# Recognising a helical surface on a BAR domain protein

A helical surface that mixes leucines and phenylalanines with charged residues poses a double problem: a partner must cover the hydrocarbon without stripping water from unpaired charges. Here the surface belongs to a BAR domain-containing protein from Pentapetalae, and the partner is an 89-residue minibinder with three helices.

Target sequence: MSKFVSAFREIATYKELLRSQVEHVLIDRLTEFLSVDLQAVKESRYRFDKADSAYDQAREKFASLKKSTHADVVTGLEEDLHNSKSAFERSRFNLEFRQMLS

Starting binder: SSHAMIVAKKKEREGTSDDAESAQIVSDLIEIVQAMYDATKARYDSLRASGGDKQEIADLKASLALRKDLLGVLKAGRATYQLLDALSQ

Modelled complex:
């Protein structure tokens, strides 16, 4: 009888240890996952803010053009406006995607 | 989604007294993380097919790997709680 009670207590102790280990692993991995996701949102916000500022600058330069401005300069500013708009649109979509996942 | 993960961590701590309940909490987490994985996979596949930005593709690939690893850990944890529950029968 006492051998069976001792074996049962050892099994119960092992089960408690296993339960504690599973909880630790799950909590640690979920905490790491949340931290990584939060950092990804912050990075996407930073990239968006930079692209937004660059697009605003390109729009201001284009809006300040004079009819006398040389065609090469106008073409260059049109290209900058197009590229900065595209970068802004991509960065906005990426930020929205990351926010949706969070 | 961040709030759902915080609530899930609280449920995980509070659910330690019942192995079947703990397994169910982990099942709910698996559903959430699986949905995140599927959305990330769809965007990853779309960007690859369209020749999208290489940095975005690399970032999505890293996210997929992380979510896949987490799903594996969650599934192992659920299986462990299911075993503990069966041993208590």
């Amino acid at each position: 009888m006492s051998k069976f009670v001792s074996a049962f207590r050892e099994i119960a102790t092992y089960k408690e240890l296993l339960r504690s280990q599973v909880e630790h692993v799950l909590i640690d991995r979920l905490t790491e996952f949340l931290s990584v996701d939060l950092q990804a949102v912050k990075e996407s916000r930073y990239r968006f803010d930079k692209a937004d500022s660059a697009y605003d600058q390109a729009r201001e330069k284009f809006a300040s053009l004079k009819k006398s401005t040389h065609a090469d300069v106008v073409t260059g500013l049109e290209e900058d406006l197009h590229n900065s708009k595209s970068a802004f649109e991509r960065s906005r979509f990426n930020l929205e995607f990351r926010q949706m996942l969070s | 989604s961040s709030h759902a993960m915080i609530v899930a961590k609280k449920k995980e701590r509070e659910g330690t007294s019942d192995d079947a309940e703990s397994a169910q909490i982990v099942s709910d987490l698996i559903e959430i993380v699986q949905a995140m994985y599927d959305a990330t996979k769809a965007r990853y596949d779309s960007l690859r097919a369209s020749g999208g930005d290489k940095q975005e593709i690399a970032d999505l690939k890293a996210s997929l790997a992380l979510r896949k690893d987490l799903l594996g850990v969650l599934k192992a944890g659920r299986a462990t709680y299911q075993l503990l529950d069966a041993l208590s029968q």

All structures and effects described come from computational prediction, not measurement. Each round mutates the template, the best design so far.

## 1. E12R

Binder Glu12, on helix 1, only grazes target Ile27. Reversing its charge ranks lower, and the template stands. Arg12 finds no lasting partner, and distant binder Glu56 stops packing against target Asn94; the contacts offer no clear explanation.

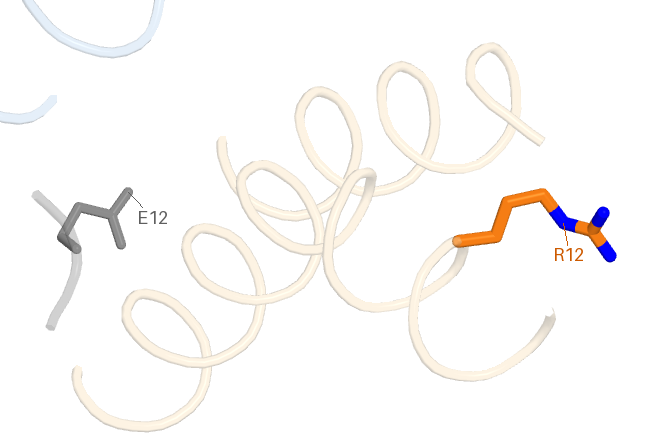
E12R, with the old binder overlaid on the new pose: old side chain gray, new orange, and no target residue (otherwise blue) near enough to draw. Dashes in these pictures mark polar contacts in a single prediction; only those that persist from model to model count as bonds in the text.

## 2. M36F

On helix 2, binder Met36 lies against target Phe33 and Leu101. Phenylalanine is predicted to bind more weakly and is dropped. It keeps only Leu101, while the binder loses hydrogen bonds to target Asn94 and some packing on Phe97. The bulky ring may displace neighbouring contacts.

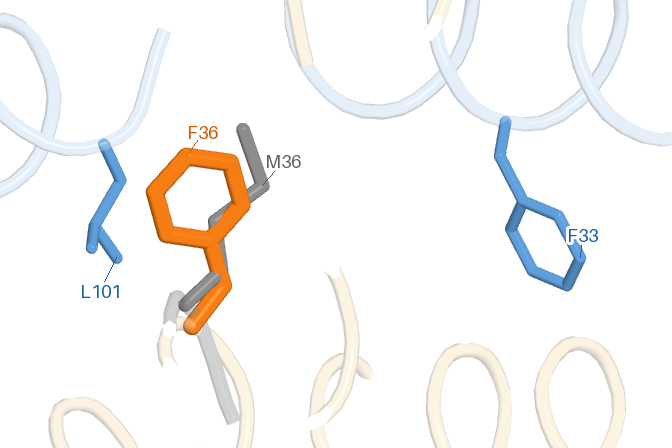
M36F beside target Phe33 and Leu101.

## 3. S63A + T80E

On helix 3, binder Ser63 skims target Arg98, and Thr80 rests on target Leu18 and Val22. The pair ranks higher and becomes the template. Ala63 remains marginal and Glu80 touches Val22, but binder His3 gains packing on target Leu34 and Asp37 and a hydrogen bond to the latter. The benefit may be indirect, and neither mutation can be credited alone.

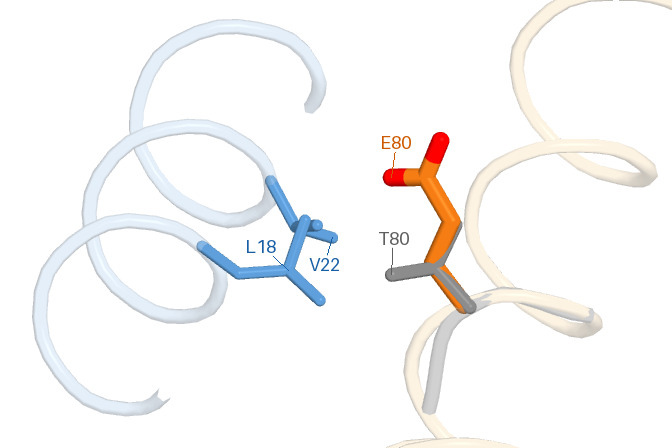
T80E with target Leu18 and Val22.

## 4. L70K + E80A

Binder Leu70 nestles among target Arg29, Leu30 and Phe33, while Glu80 meets target Val22. The mutations are predicted to be severely damaging and are discarded. No reliable binding arrangement emerges. Burying lysine's charge in a largely hydrophobic patch is a plausible cause, though not tested alone.

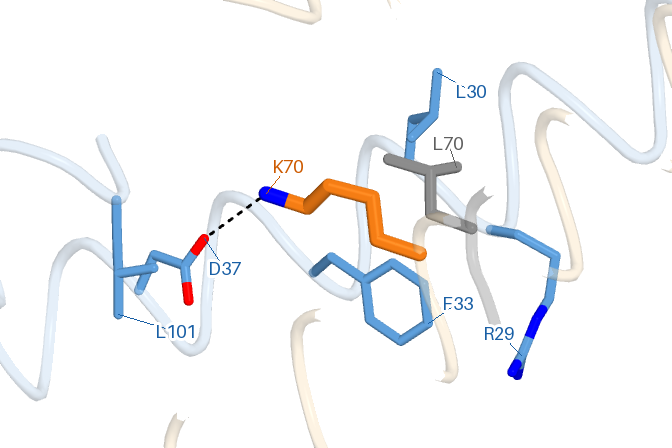
L70K with target Arg29, Leu30, Phe33, Asp37 and Leu101.

## 5. V73I + L74I

Binder Val73 leans on target Arg29, and Leu74 just reaches target Leu26 and Leu30. Two isoleucines are predicted to be tolerated, leaving the template unchanged. Ile73 keeps Arg29 and Ile74 settles against Leu26, but lost hydrogen bonds to target Asn94 may offset the added packing.

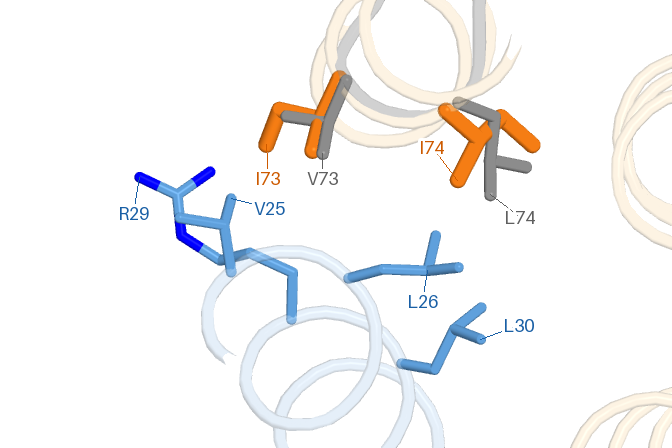
V73I + L74I with target Val25, Leu26, Arg29 and Leu30.

## 6. H3T

Binder His3 contacts target Leu34, Asp37 and Ser102, hydrogen-bonding to Asp37 and, backbone to backbone, to Leu101. The threonine variant ranks far lower and is rejected. It cannot be placed confidently on the target. Threonine is probably too short to reproduce the imidazole's combined packing and hydrogen bonding.

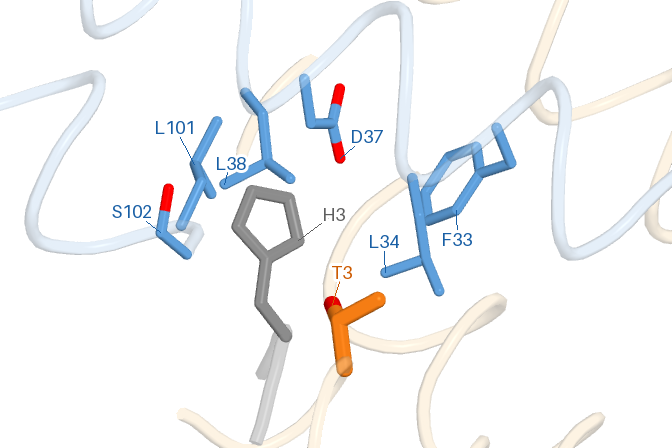
H3T among target Phe33, Leu34, Asp37, Leu38, Leu101 and Ser102.

## 7. S1T

Binder Ser1 sits against target Ser102 and hydrogen-bonds to its backbone. With threonine the modelled interaction gets weaker, so serine stays. Thr1 loses the bond, and packing on target Leu30 and Phe33 thins elsewhere. The extra methyl may hinder close approach.

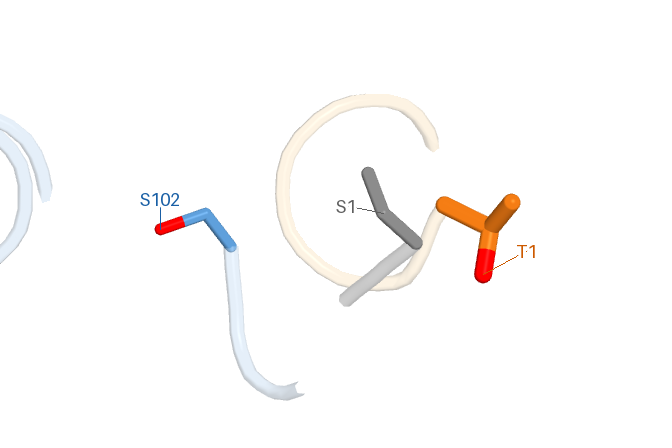
S1T beside target Ser102.

## 8. K10I

Binder Lys10, on helix 1, lies across target Ile27 and Leu30. Isoleucine is predicted to be advantageous and is carried forward. Ile10 keeps Leu30, which binder Leu74 now also covers, and binder Ser2 gains a backbone hydrogen bond with target Ser102, although some other packing disappears. An uncharged side chain probably suits this hydrophobic patch better.

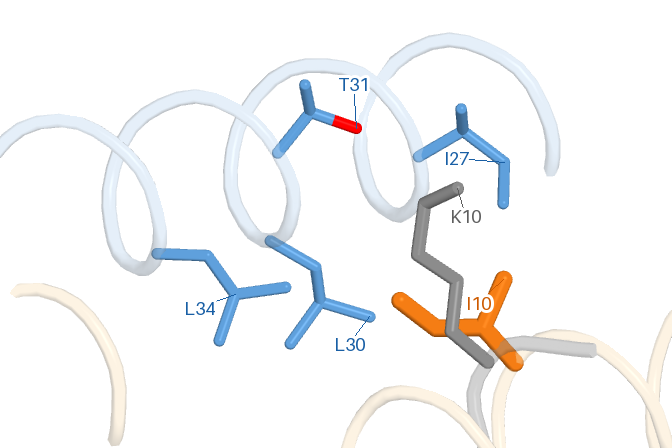
K10I with target Ile27, Leu30, Thr31 and Leu34.

## 9. D69E + E80A

Binder Asp69 forms a salt bridge with target Arg29; Glu80 now touches target Leu18 and Val22. The variant ranks about level and is not adopted. Glu69 preserves the bridge and adds packing, while Ala80 retains Val22, so the essential chemistry seems conserved.

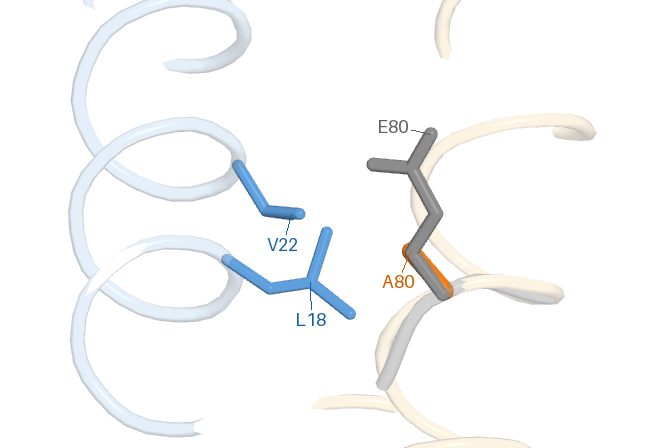
E80A with target Leu18 and Val22.

## 10. E80S

Binder Glu80, against target Leu18 and Val22, now changes alone. The modelled interaction is essentially unchanged, as is the template. Ser80 touches only Val22, suggesting that neither charge nor length matters much here.

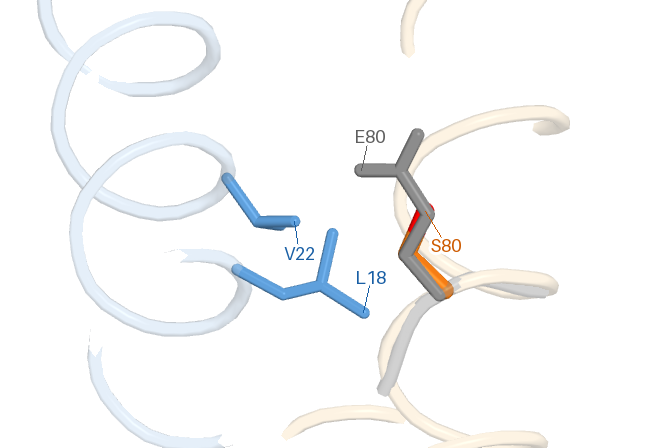
E80S with target Leu18 and Val22.

## 11. T40I + E56D

Binder Thr40, on helix 2, hardly reaches target Phe97 and Leu101; Glu56, on helix 3, rests against target Asn94. The variant is expected to be a stronger binder and becomes the template. Ile40 packs against both hydrophobic residues. Asp56 hydrogen-bonds to Asn94 and forms a salt bridge with target Arg90, which binder Asp53 now also packs against. Better hydrophobic cover, charge pairing or both could be responsible.

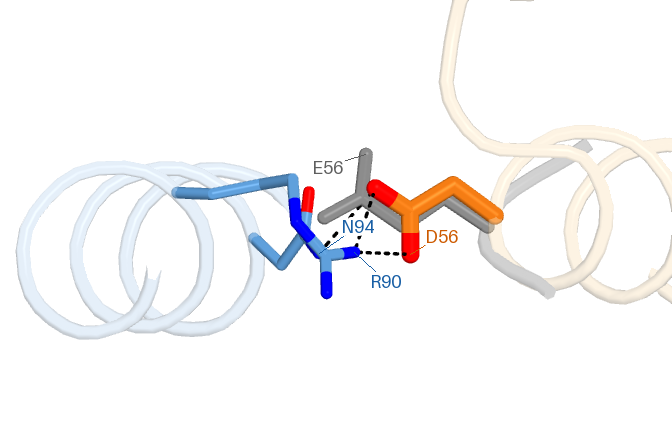
E56D with target Arg90 and Asn94.

## 12. L29K + V73I

Binder Leu29, on helix 2, covers target Leu30, and binder Val73 meets target Arg29. This pair ranks lower and is set aside. Ile73 keeps its contact, but Lys29 scarcely reaches Leu30, and the binder's first two residues lose their hydrogen bonds to the target. Since Ile73 appears tolerated in round 5, the lysine is the likelier cause.

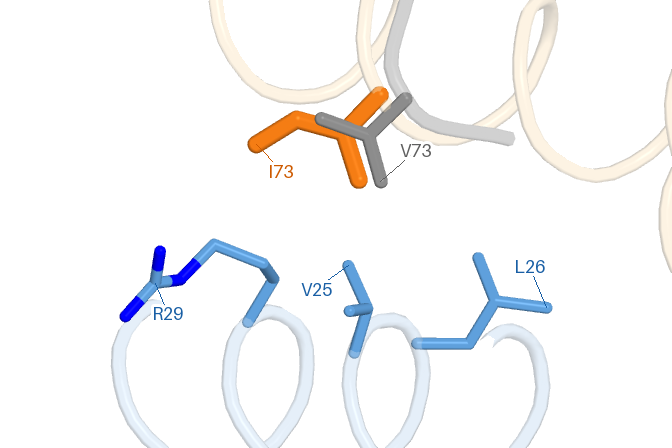
V73I with target Val25, Leu26 and Arg29.

## 13. E80F + Y81E

Binder Glu80 and Tyr81 share target Val22, and the tyrosine also reaches Leu26. Predicted binding hardly moves, and the template stands. Phe80 adds target Leu18, whereas Glu81 loses Leu26 and approaches the like-charged target Glu23. Binder Asp85 replaces Asp19 in pairing with target Arg19. Gains and losses may cancel.

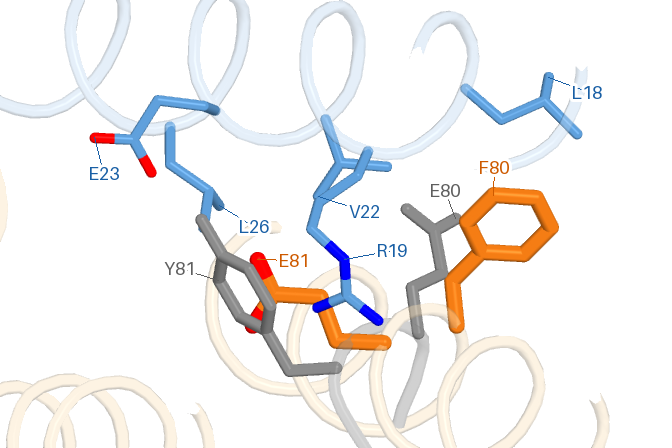
E80F + Y81E with target Leu18, Arg19, Val22, Glu23 and Leu26.

## 14. M36H + L87E

Binder Met36 spans target Phe33 and Leu101, while Leu87 lies along target Lys15. The mutations are predicted to be tolerated but are not kept. Glu87 still touches Lys15. His36 loses Phe33 yet packs against Leu101 and hydrogen-bonds to its backbone, a possible compensation unavailable to phenylalanine.

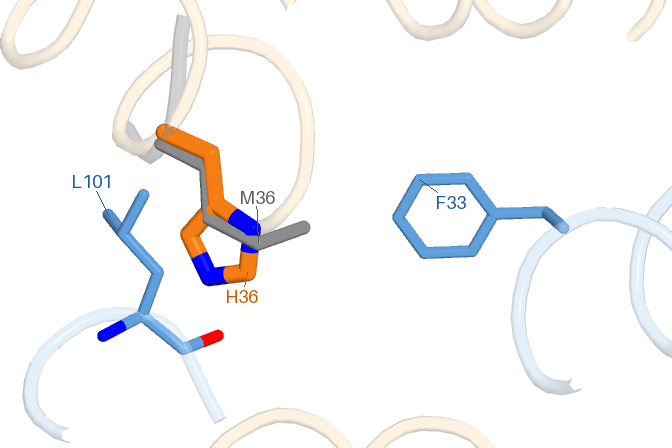
M36H beside target Phe33 and Leu101.

## 15. Q55F + L74A

Binder Gln55 brushes target Arg47, and Leu74 covers target Leu30. The variant is predicted to bind far more weakly and is discarded. The binder shifts, with Phe55 on target Phe97 and Ala74 lacking a stable contact. Lost packing at Leu30, a ring that favours another placement, or both may explain this.

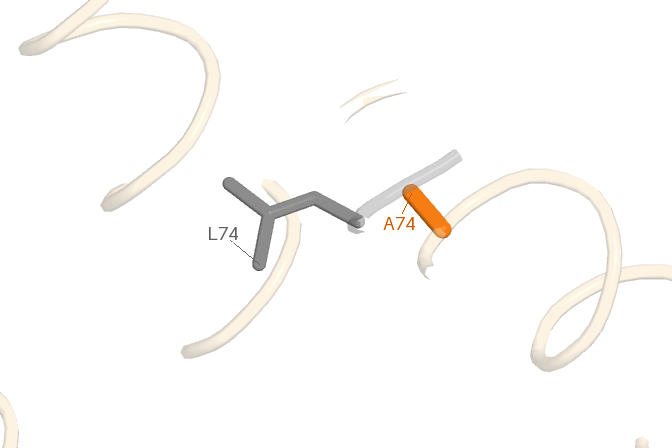
L74A, with the old binder overlaid on the new pose and no target residue near enough to draw.

## 16. R67L + V73T

Binder Arg67 lies on target Phe33 and pairs with Asp37, close to target Arg98; Val73 contacts target Arg29. The modelled interaction gets much weaker, so the template stays. Leu67 retains Phe33 but forfeits the salt bridge, while Thr73 adds a hydrogen bond to Arg29. Depriving Asp37 of its countercharge may be costly.

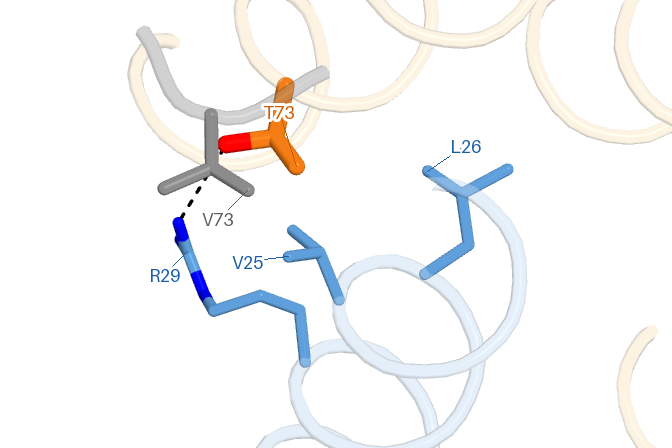
V73T in the double mutant, with target Val25, Leu26 and Arg29.

## 17. V73T

Binder Val73, resting on target Arg29, is mutated alone. Threonine ranks about the same and is not adopted. It keeps the packing and again hydrogen-bonds to Arg29, which points to R67L as the main source of the loss in round 16.

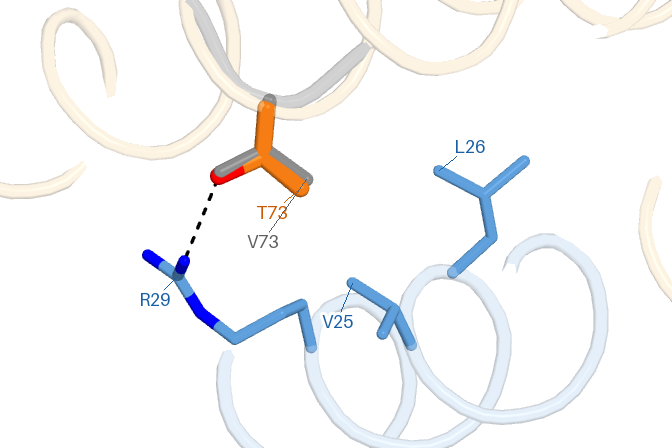
V73T alone, with target Val25, Leu26 and Arg29.

## What this target wants

The best design, from round 11, carries K10I + T40I + E56D + S63A + T80E. It ranks far higher than the start, with a confidently predicted interface.

Final binder: SSHAMIVAKIKEREGTSDDAESAQIVSDLIEIVQAMYDAIKARYDSLRASGGDKQDIADLKAALALRKDLLGVLKAGRAEYQLLDALSQ

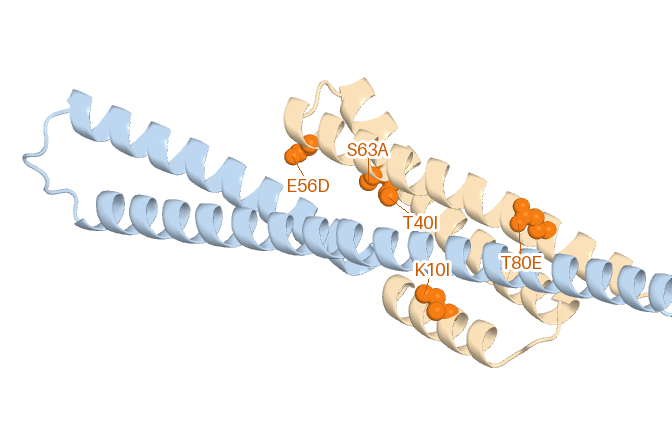
The final complex, target pale blue and binder pale orange, with side chains that differ from the start as orange spheres.

The predictions favour aliphatic cover of the hydrophobic centre: binder Ile10, Leu29, Leu70 and Leu74 around target Leu30, and binder Ile40 and Leu60 on target Phe97. They also favour specific polar partners: binder His3 and Arg67 for target Asp37, binder Ser1 and Ser2 for the target's terminal backbone, and binder Asp56 for target Arg90 and Asn94.

Binder position 80 accepts varied side chains, position 73 accepts valine, isoleucine or threonine, and position 36 suits methionine or apparently histidine, but not phenylalanine. The predictions argue against threonine at positions 1 and 3 and against removing the charge at 67. Lysine at 29 or 70 and alanine at 74 also look unfavourable, although that evidence comes from paired mutations.